Interviewer: The target is a putative pterin-4-alpha-carbinolamine dehydratase from the Terrabacteria group, possibly just one domain of it.

Its sequence is: MSDLSREQCVKPQKGMPPLSGNEVDNLLPLAEGWLVIDSEEVPKLQKTFRFKRYKDALDFVVAVGWAADEQDHHPKITIEYGKVTVEWWTHVINGLHRNDFIMAAKTDEIYRSREDTKPRIS

The starting binder, a nanobody numbered sequentially along its chain, is: DVQLVESGGGLVQPGGSLRLSCAASESIAGLVPLAWYRQGPGEQRELVAVIGDLGSTYYADSVKGRFTISRDNAKNMVYLLMSNLRPEDTAVYYCNRLFGSPWGQGTQVTVSS

Modelled complex:
């Protein structure tokens, strides 16, 4: 399988259609744990990430933000004590684009890069 | 998992230069942002520089203009070129994904007259 987390976002063109239901279905298995939600009639990718310490959640948000800014593709991020919710979609097409799945995979890689997100080892 | 191993540290006079290397166990192309950190004696580890996959960079104020982070995807390497070194740059330097863990052994840089 290709590793979406290693791909780079591309600038979407105005007027291009969002991904079809079939295209989303083909990509979604590559973004494990992400859900397609329909918010204000716009499909978005959403996932919630858990943290024990609020500072670790802040570090995660900063790392995701840094990656987003470099790729010029930005998410909605909600931080709360113990969790961060991240949503990806593409404004210019009011829906989902391959970029959203790329950024979801990069978000997952950022989360997995921390030892405090792994089971305790004795 | 990508493992990152630091090298290139040593003893250098104030005003001197060193290039640190960070060797990755597999391709770093497309990988999330990479960073150099340092930890001085009795101090907490601090972020020194960040480089993104597309070449975006960040530097701590204390090293701006003196340090340059770079990456070579063909060689799976990240570098930190340190110029005009000062005694306060003495630290163990670590390479990692931005806000990643765990930490490697690091490479010691000592700036002493």
């Amino acid at each position: 399988m290709s590793d979406l987390s290693r791909e780079q976002c591309v600038k979407p063109q105005k007027g291009m259609p969002p991904l079809s239901g079939n295209e989303v279905d083909n990509l979604l298995p590559l973004a494990e744990g992400w859900l397609v939600i329909d918010s204000e009639e716009v499909p978005k990718l959403q996932k919630t990430f858990r943290f024990k310490r609020y500072k670790d959640a802040l570090d995660f948000v900063v790392a995701v933000g840094w990656a987003a800014d470099e790729q010029d593709h930005h998410p909605k991020i909600t931080i709360e004590y113990g969790k961060v919710t991240v949503e990806w979609w593409t404004h210019v097409i009011n829906g989902l684009h391959r970029n959203d799945f790329i950024m979801a995979a990069k978000t997952d890689e950022i989360y997995r890069s921390r030892e405090d997100t792994k089971p305790r080892i004795s | 998992d990508v493992q990152l191993v630091e090298s290139g540290g040593g003893l250098v006079q104030p005003g001197g230069s060193l290039r640190l290397s960070c060797a990755a166990s597999e391709s770093i192309a497309g990988l999330v942002p990479l960073a150099w950190y340092r930890q001085g004696p009795g101090e907490q580890r601090e972020l020194v520089a960040v480089i993104g996959d597309l070449g975006s960079t960040y530097y701590a104020d204390s090293v701006k203009g003196r340090f340059t982070i770079s990456r070579d995807n063909a060689k799976n390497m990240v570098y930190l070129l340190m110029s005009n070194l000062r005694p306060e740059d003495t630290a163990v330097y670590y390479c990692n994904r931005l806000f990643g863990s765990p930490w490697g052994q690091g490479t010691q840089v000592t700036v002493s007259s």

Where does it sit?

Designer: On a mostly helical surface. CDR1 reaches target Arg6, Lys106 and Glu109, CDR2 meets Trp66 and Glu70, and CDR3 extends from Ala63 to Glu115. All structures and binding effects here are computed, not measured.

Interviewer: Binder Ser101, in CDR3, hydrogen-bonds to the backbone of target Ser113 and Glu115. Tell me plainly whether Ser101Trp helps or harms binding.

Designer: Neither, really, in the prediction. Tryptophan keeps the backbone bond to Ser113 and trades the other for packing on Glu115 and Lys118, apparently an even exchange. The starting design remains the parent, our best so far.

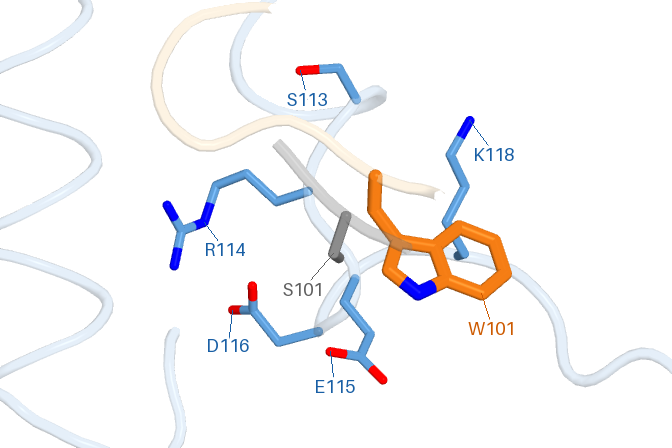
Ser101Trp near target Ser113, Glu115 and Lys118, with the old side chain gray, the new one orange and target residues blue. These views use one predicted model apiece and draw its polar contacts as dashes; some don't hold up in repeat predictions, and the text doesn't count them.

Interviewer: Binder Gly100 only grazes target Ser113 and Arg114. So if I introduce Gly100His, does binding go down?

Designer: Yes, predicted binding drops. Histidine rests on Ser113, while binder Arg97 switches from packing on that serine to hydrogen-bonding with it. The loop may need glycine's flexibility, so glycine stays.

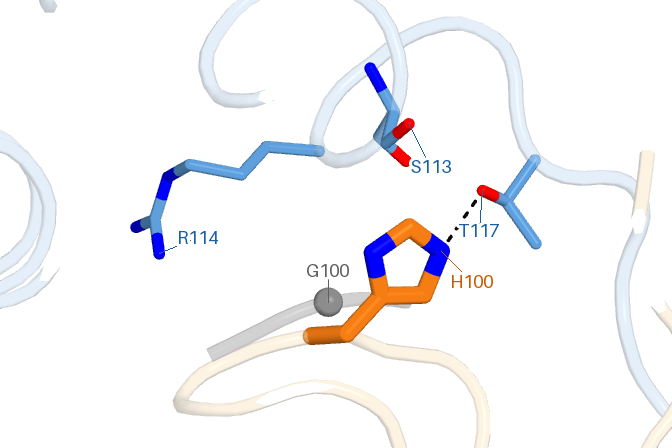
Gly100His beside target Ser113 and Arg114.

Interviewer: Binder Arg97 also forms a salt bridge with target Glu109. Would Arg97Gln leave the binder binding any differently from the parent?

Designer: No, essentially no differently, as modelled. Glutamine loses the bridge but still lies against Ser113, suggesting the charge pair adds little. The parent stands.

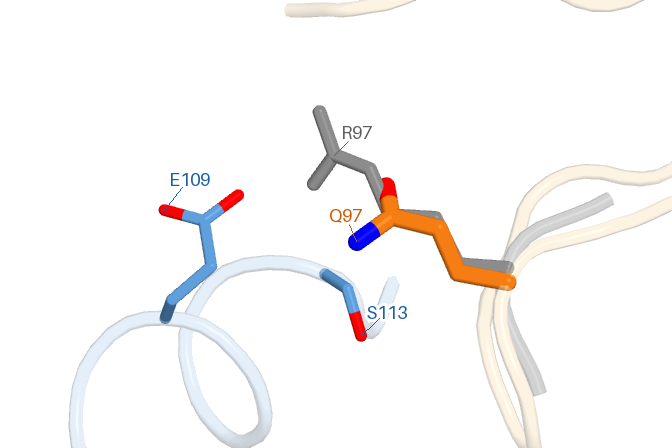
Arg97Gln with target Glu109 and Ser113.

Interviewer: In CDR1, Leu31 leans on target Arg6. Does Leu31Phe weaken the interaction?

Designer: No, the predicted interaction tightens. Phenylalanine touches both Arg6 and Glu109, and its broader surface probably outweighs the loss of binder Arg97's salt bridge. This mutant becomes the parent.

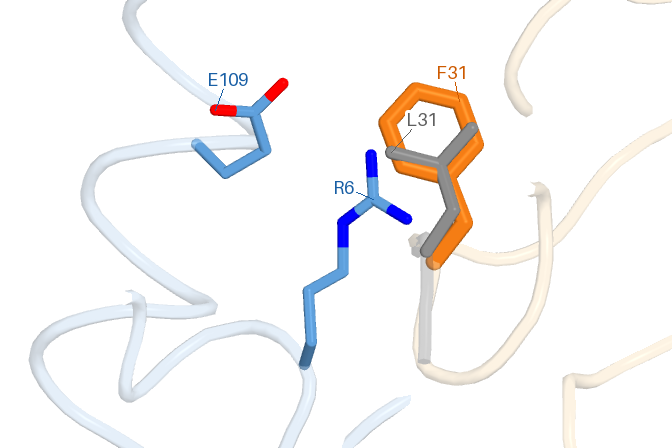
Leu31Phe with target Arg6 and Glu109.

Interviewer: In CDR2, Asp53 hydrogen-bonds to target Gln8, Leu54 packs against Gln8 and Glu70, and both backbones bond to Glu70. Does Asp53Gln/Leu54Ile help or harm?

Designer: It harms predicted binding badly, and is set aside. Both backbone bonds survive. Gln53 now packs on Gln8 and bonds to Lys106 and the Ser5 backbone, while Ile54 loses Gln8. Those contacts don't explain so large a fall.

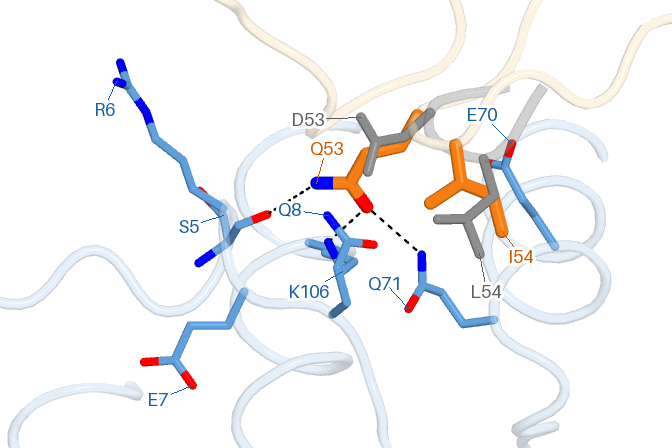
Asp53Gln/Leu54Ile among target Ser5, Gln8, Glu70 and Lys106.

Interviewer: Take Leu54 again, with CDR3's Pro102, which brushes target Glu115. If I introduce Leu54Pro/Pro102His, does binding go down?

Designer: Yes, predicted binding drops sharply, and the mutant can't be placed reliably. Proline lacks the backbone NH that could bond to Glu70, a plausible cause, though His102 may contribute.

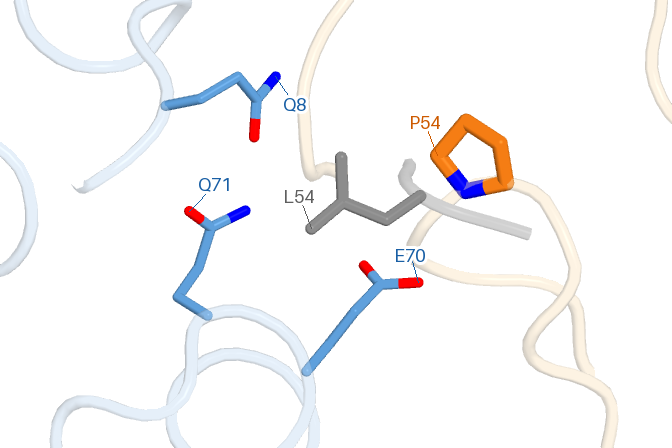
Leu54Pro near target Gln8 and Glu70, with the mutant laid onto the parent's pose.

Interviewer: The backbone of binder Gly30 bonds to target Lys106. Would Gly30Ser bind any differently?

Designer: Yes, far more weakly, by the prediction. Serine only skims Arg6 and Gln8. The Lys106 bond goes, as does binder Ala29's bond to Arg6, although Phe31 picks up target Ser5. Even a small side chain seems to reshape this loop.

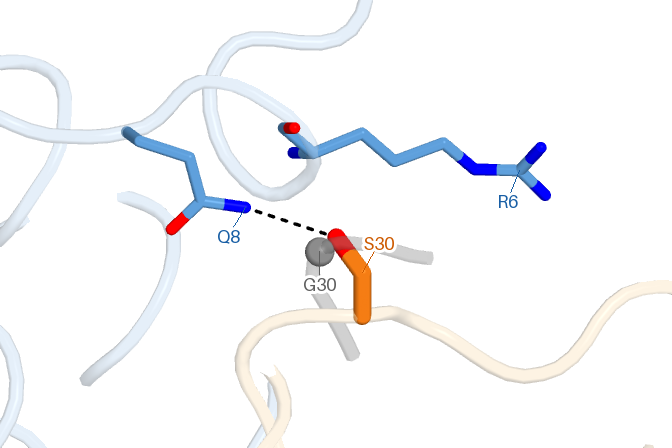
Gly30Ser beside target Arg6 and Gln8.

Interviewer: CDR1's Pro33 hardly reaches target Trp66 and Ala67, and Leu54 still lies on Gln8 and Glu70. Does Pro33Leu/Leu54Ile weaken the interaction?

Designer: No, it tightens in the model, giving a new parent. Leu33 packs on Ala63, and Ile54 keeps leucine's contacts. Binder Leu47 reaches Trp66 and Val32 gains contacts with Lys106 and Glu109, while CDR1 loosens from Arg6. Better hydrophobic packing is a likely reason, but neither edit alone can take the credit.

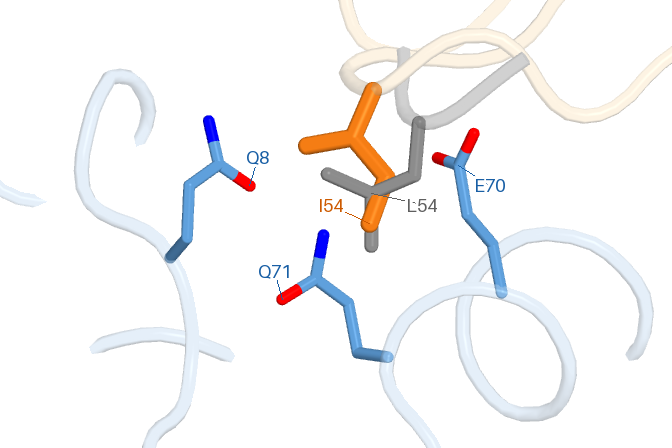
Leu54Ile with target Gln8, Glu70 and Gln71.

Interviewer: Binder Ser56 sits against target Glu70 and bonds to it through its backbone. Does Ser56Tyr help or harm?

Designer: It is predicted to harm greatly, and no dependable binding position emerges. A large ring probably crowds the turn around Glu70.

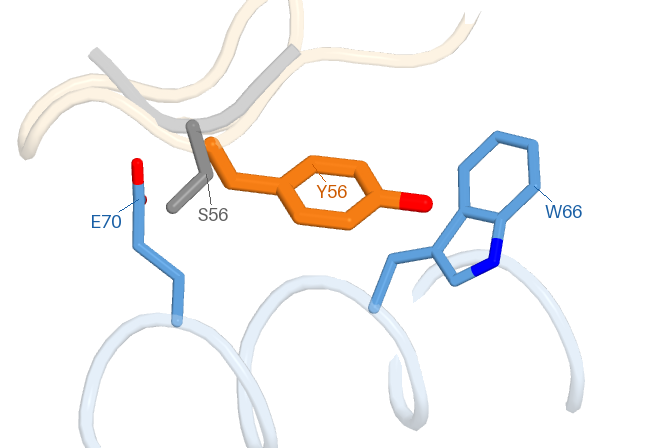
Ser56Tyr near target Trp66 and Glu70, with the mutant laid onto the parent's pose.

Interviewer: CDR3's Leu98 covers target Ala63 and Trp66. If I introduce Leu98Asp, does binding go down?

Designer: Yes, computed binding drops steeply. Aspartate leaves that patch for Ile110, Ser113 and Arg114, and binder Val32 loses Glu109. Its new hydrogen bonds apparently can't replace leucine's nonpolar packing.

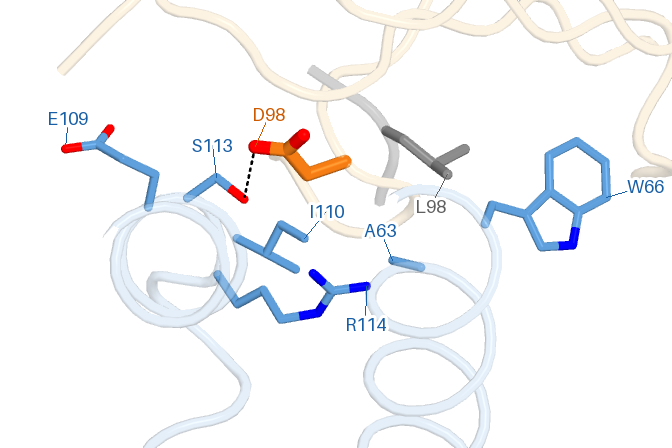
Leu98Asp among target Ala63, Trp66, Ile110, Ser113 and Arg114.

Interviewer: In this parent, Phe31 only brushes target Glu109, and CDR2's Gly52 scarcely meets Glu70. Would Phe31Lys/Gly52Asn bind any differently?

Designer: Yes, much more weakly in the prediction, and in a different pose. Lys31 finds no lasting partner, and Asn52 lands on Trp66. Either the added charge or the added bulk could be responsible.

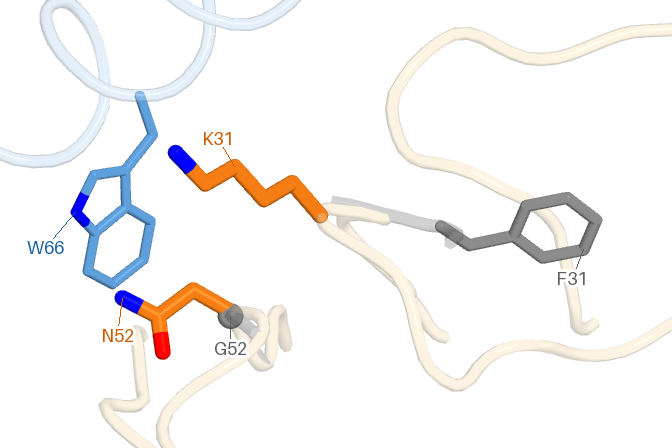
Phe31Lys/Gly52Asn with target Trp66, the parent laid onto the new pose.

Interviewer: Binder Asp53 now has a salt bridge with target Lys106, besides its bonds to Gln8 and Glu70. Does Asp53Lys weaken the interaction?

Designer: Yes, it is expected to weaken it severely. Lysine bonds to the backbone of Ser5 and Arg6, but brings a positive charge close to Lys106. Repulsion is the likely cost.

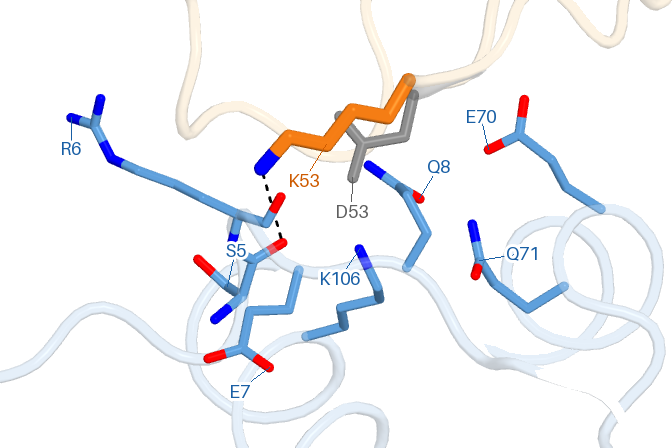
Asp53Lys among target Ser5, Arg6, Glu70 and Lys106.

Interviewer: CDR1's Ser27 now only grazes target Arg6. Does Ser27Ala help or harm?

Designer: Neither, as computed. Alanine is just as peripheral, so the hydroxyl seems dispensable. The parent is unchanged.

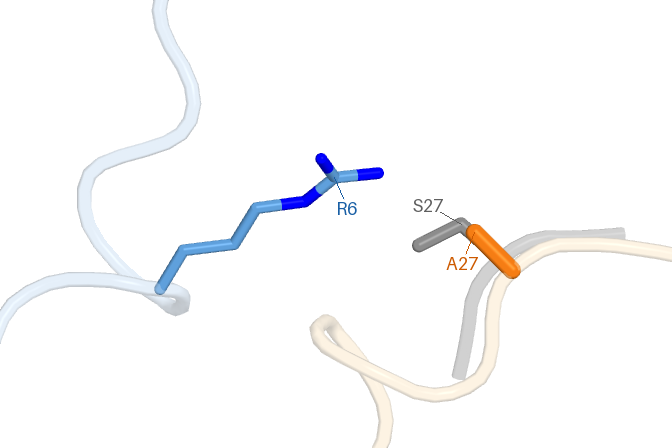
Ser27Ala near target Arg6.

Interviewer: Binder Ser101 now makes only light contact with target Ser113, Arg114 and Asp116. If I introduce Ser101Ala, does binding go down?

Designer: No, predicted binding holds steady, and serine stays. Alanine bonds backbone to backbone with Ser113, which requires no particular side chain.

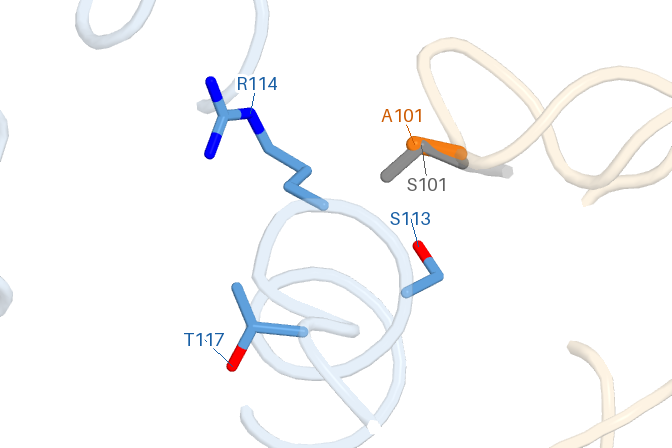
Ser101Ala beside target Ser113 and Arg114.

Interviewer: Take that serine with CDR1's Val32, which nestles against target Lys106, Glu109 and Ile110 and bonds to Glu109 through its backbone. Would Val32Met/Ser101Tyr bind any differently?

Designer: Yes, the model has it binding far more weakly. Met32 loses Ile110 and the backbone bond. Tyr101 makes the same contacts as the tolerated tryptophan, so I suspect methionine, though the pair doesn't prove it.

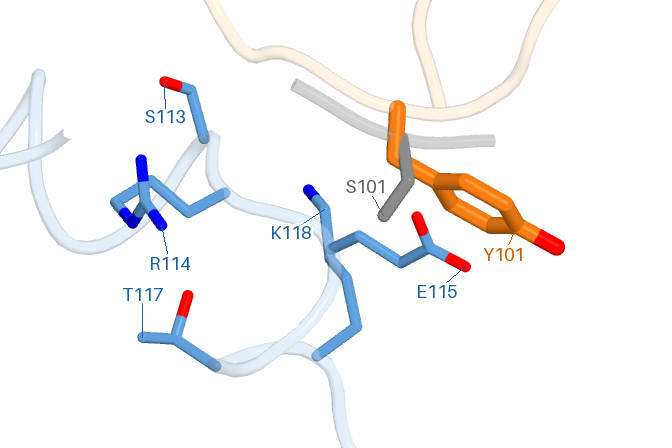
Ser101Tyr with target Ser113, Glu115 and Lys118.

Interviewer: Binder Gly55 bonds to target Glu70 through its backbone. Does Gly55Pro weaken the interaction?

Designer: Yes, drastically in the prediction, leaving no trustworthy pose. Proline removes the backbone NH and restricts the turn, probably spoiling the hold on Glu70.

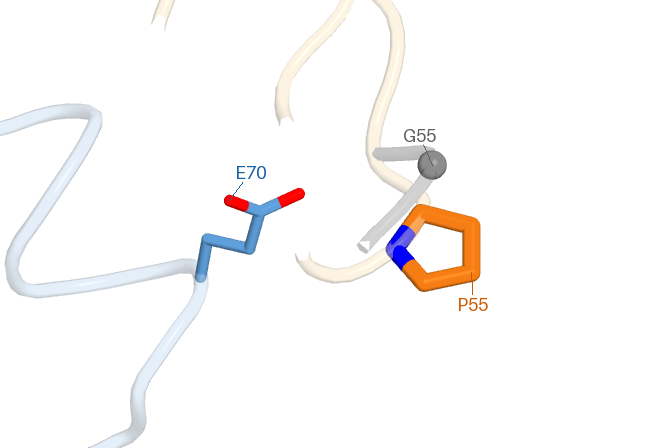
Gly55Pro near target Glu70, with the mutant laid onto the parent's pose.

Interviewer: Binder Asp53 still engages target Gln8, Glu70 and Lys106. Does Asp53Gln alone help or harm?

Designer: It helps predicted binding, and is kept. Glutamine retains the Glu70 bond, swaps the salt bridge for a hydrogen bond to Lys106, and trades Gln8 for the Ser5 backbone. Its neutral, longer side chain may span those partners without lysine's repulsion. Yet Gln53 with Ile54 fares badly in the earlier mutant, which differs only in having Pro33, so context evidently matters.

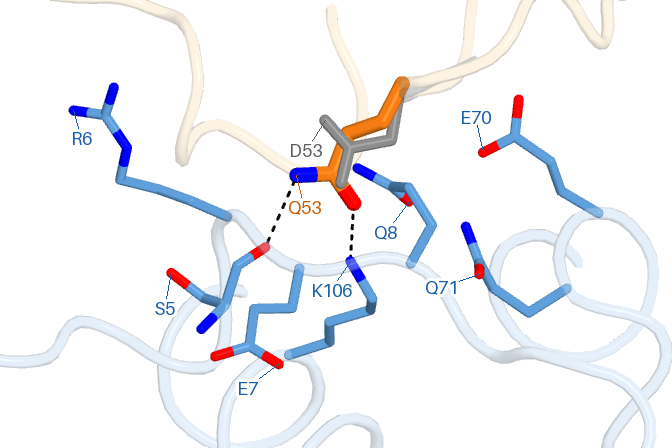
Asp53Gln among target Ser5, Gln8, Glu70 and Lys106.

Interviewer: Which design is best overall?

Designer: That one, carrying Leu31Phe/Pro33Leu/Asp53Gln/Leu54Ile. It is predicted to bind far better than the start, with a confidently modelled interface.

Its sequence is: DVQLVESGGGLVQPGGSLRLSCAASESIAGFVLLAWYRQGPGEQRELVAVIGQIGSTYYADSVKGRFTISRDNAKNMVYLLMSNLRPEDTAVYYCNRLFGSPWGQGTQVTVSS

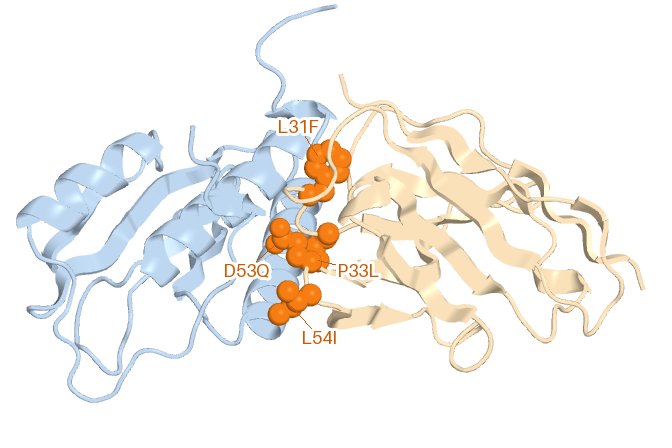
The final complex, with the target pale blue, the binder pale orange and the changed side chains as orange spheres.

Interviewer: What does this target want from a binder?

Designer: The predictions favor nonpolar cover for target Ala63 and Trp66, supplied by binder Leu33, Leu47, Val50, Tyr58, Leu98 and Phe99. They favor a CDR2 turn whose backbone, from 53 to 56, holds target Glu70, with glutamine at 53 when Leu33 is present, leucine or isoleucine at 54, and small residues at 55 and 56. Compact Val32 suits target Lys106, Glu109 and Ile110. Phenylalanine is preferred to leucine at 31, though its contacts fade later.

Binder positions 27, 97 and 101 look more forgiving. The predictions argue against proline or added bulk in the CDR2 turn, positive charge beside target Lys106, an acid at binder position 98, and replacing binder Gly30 or Gly100.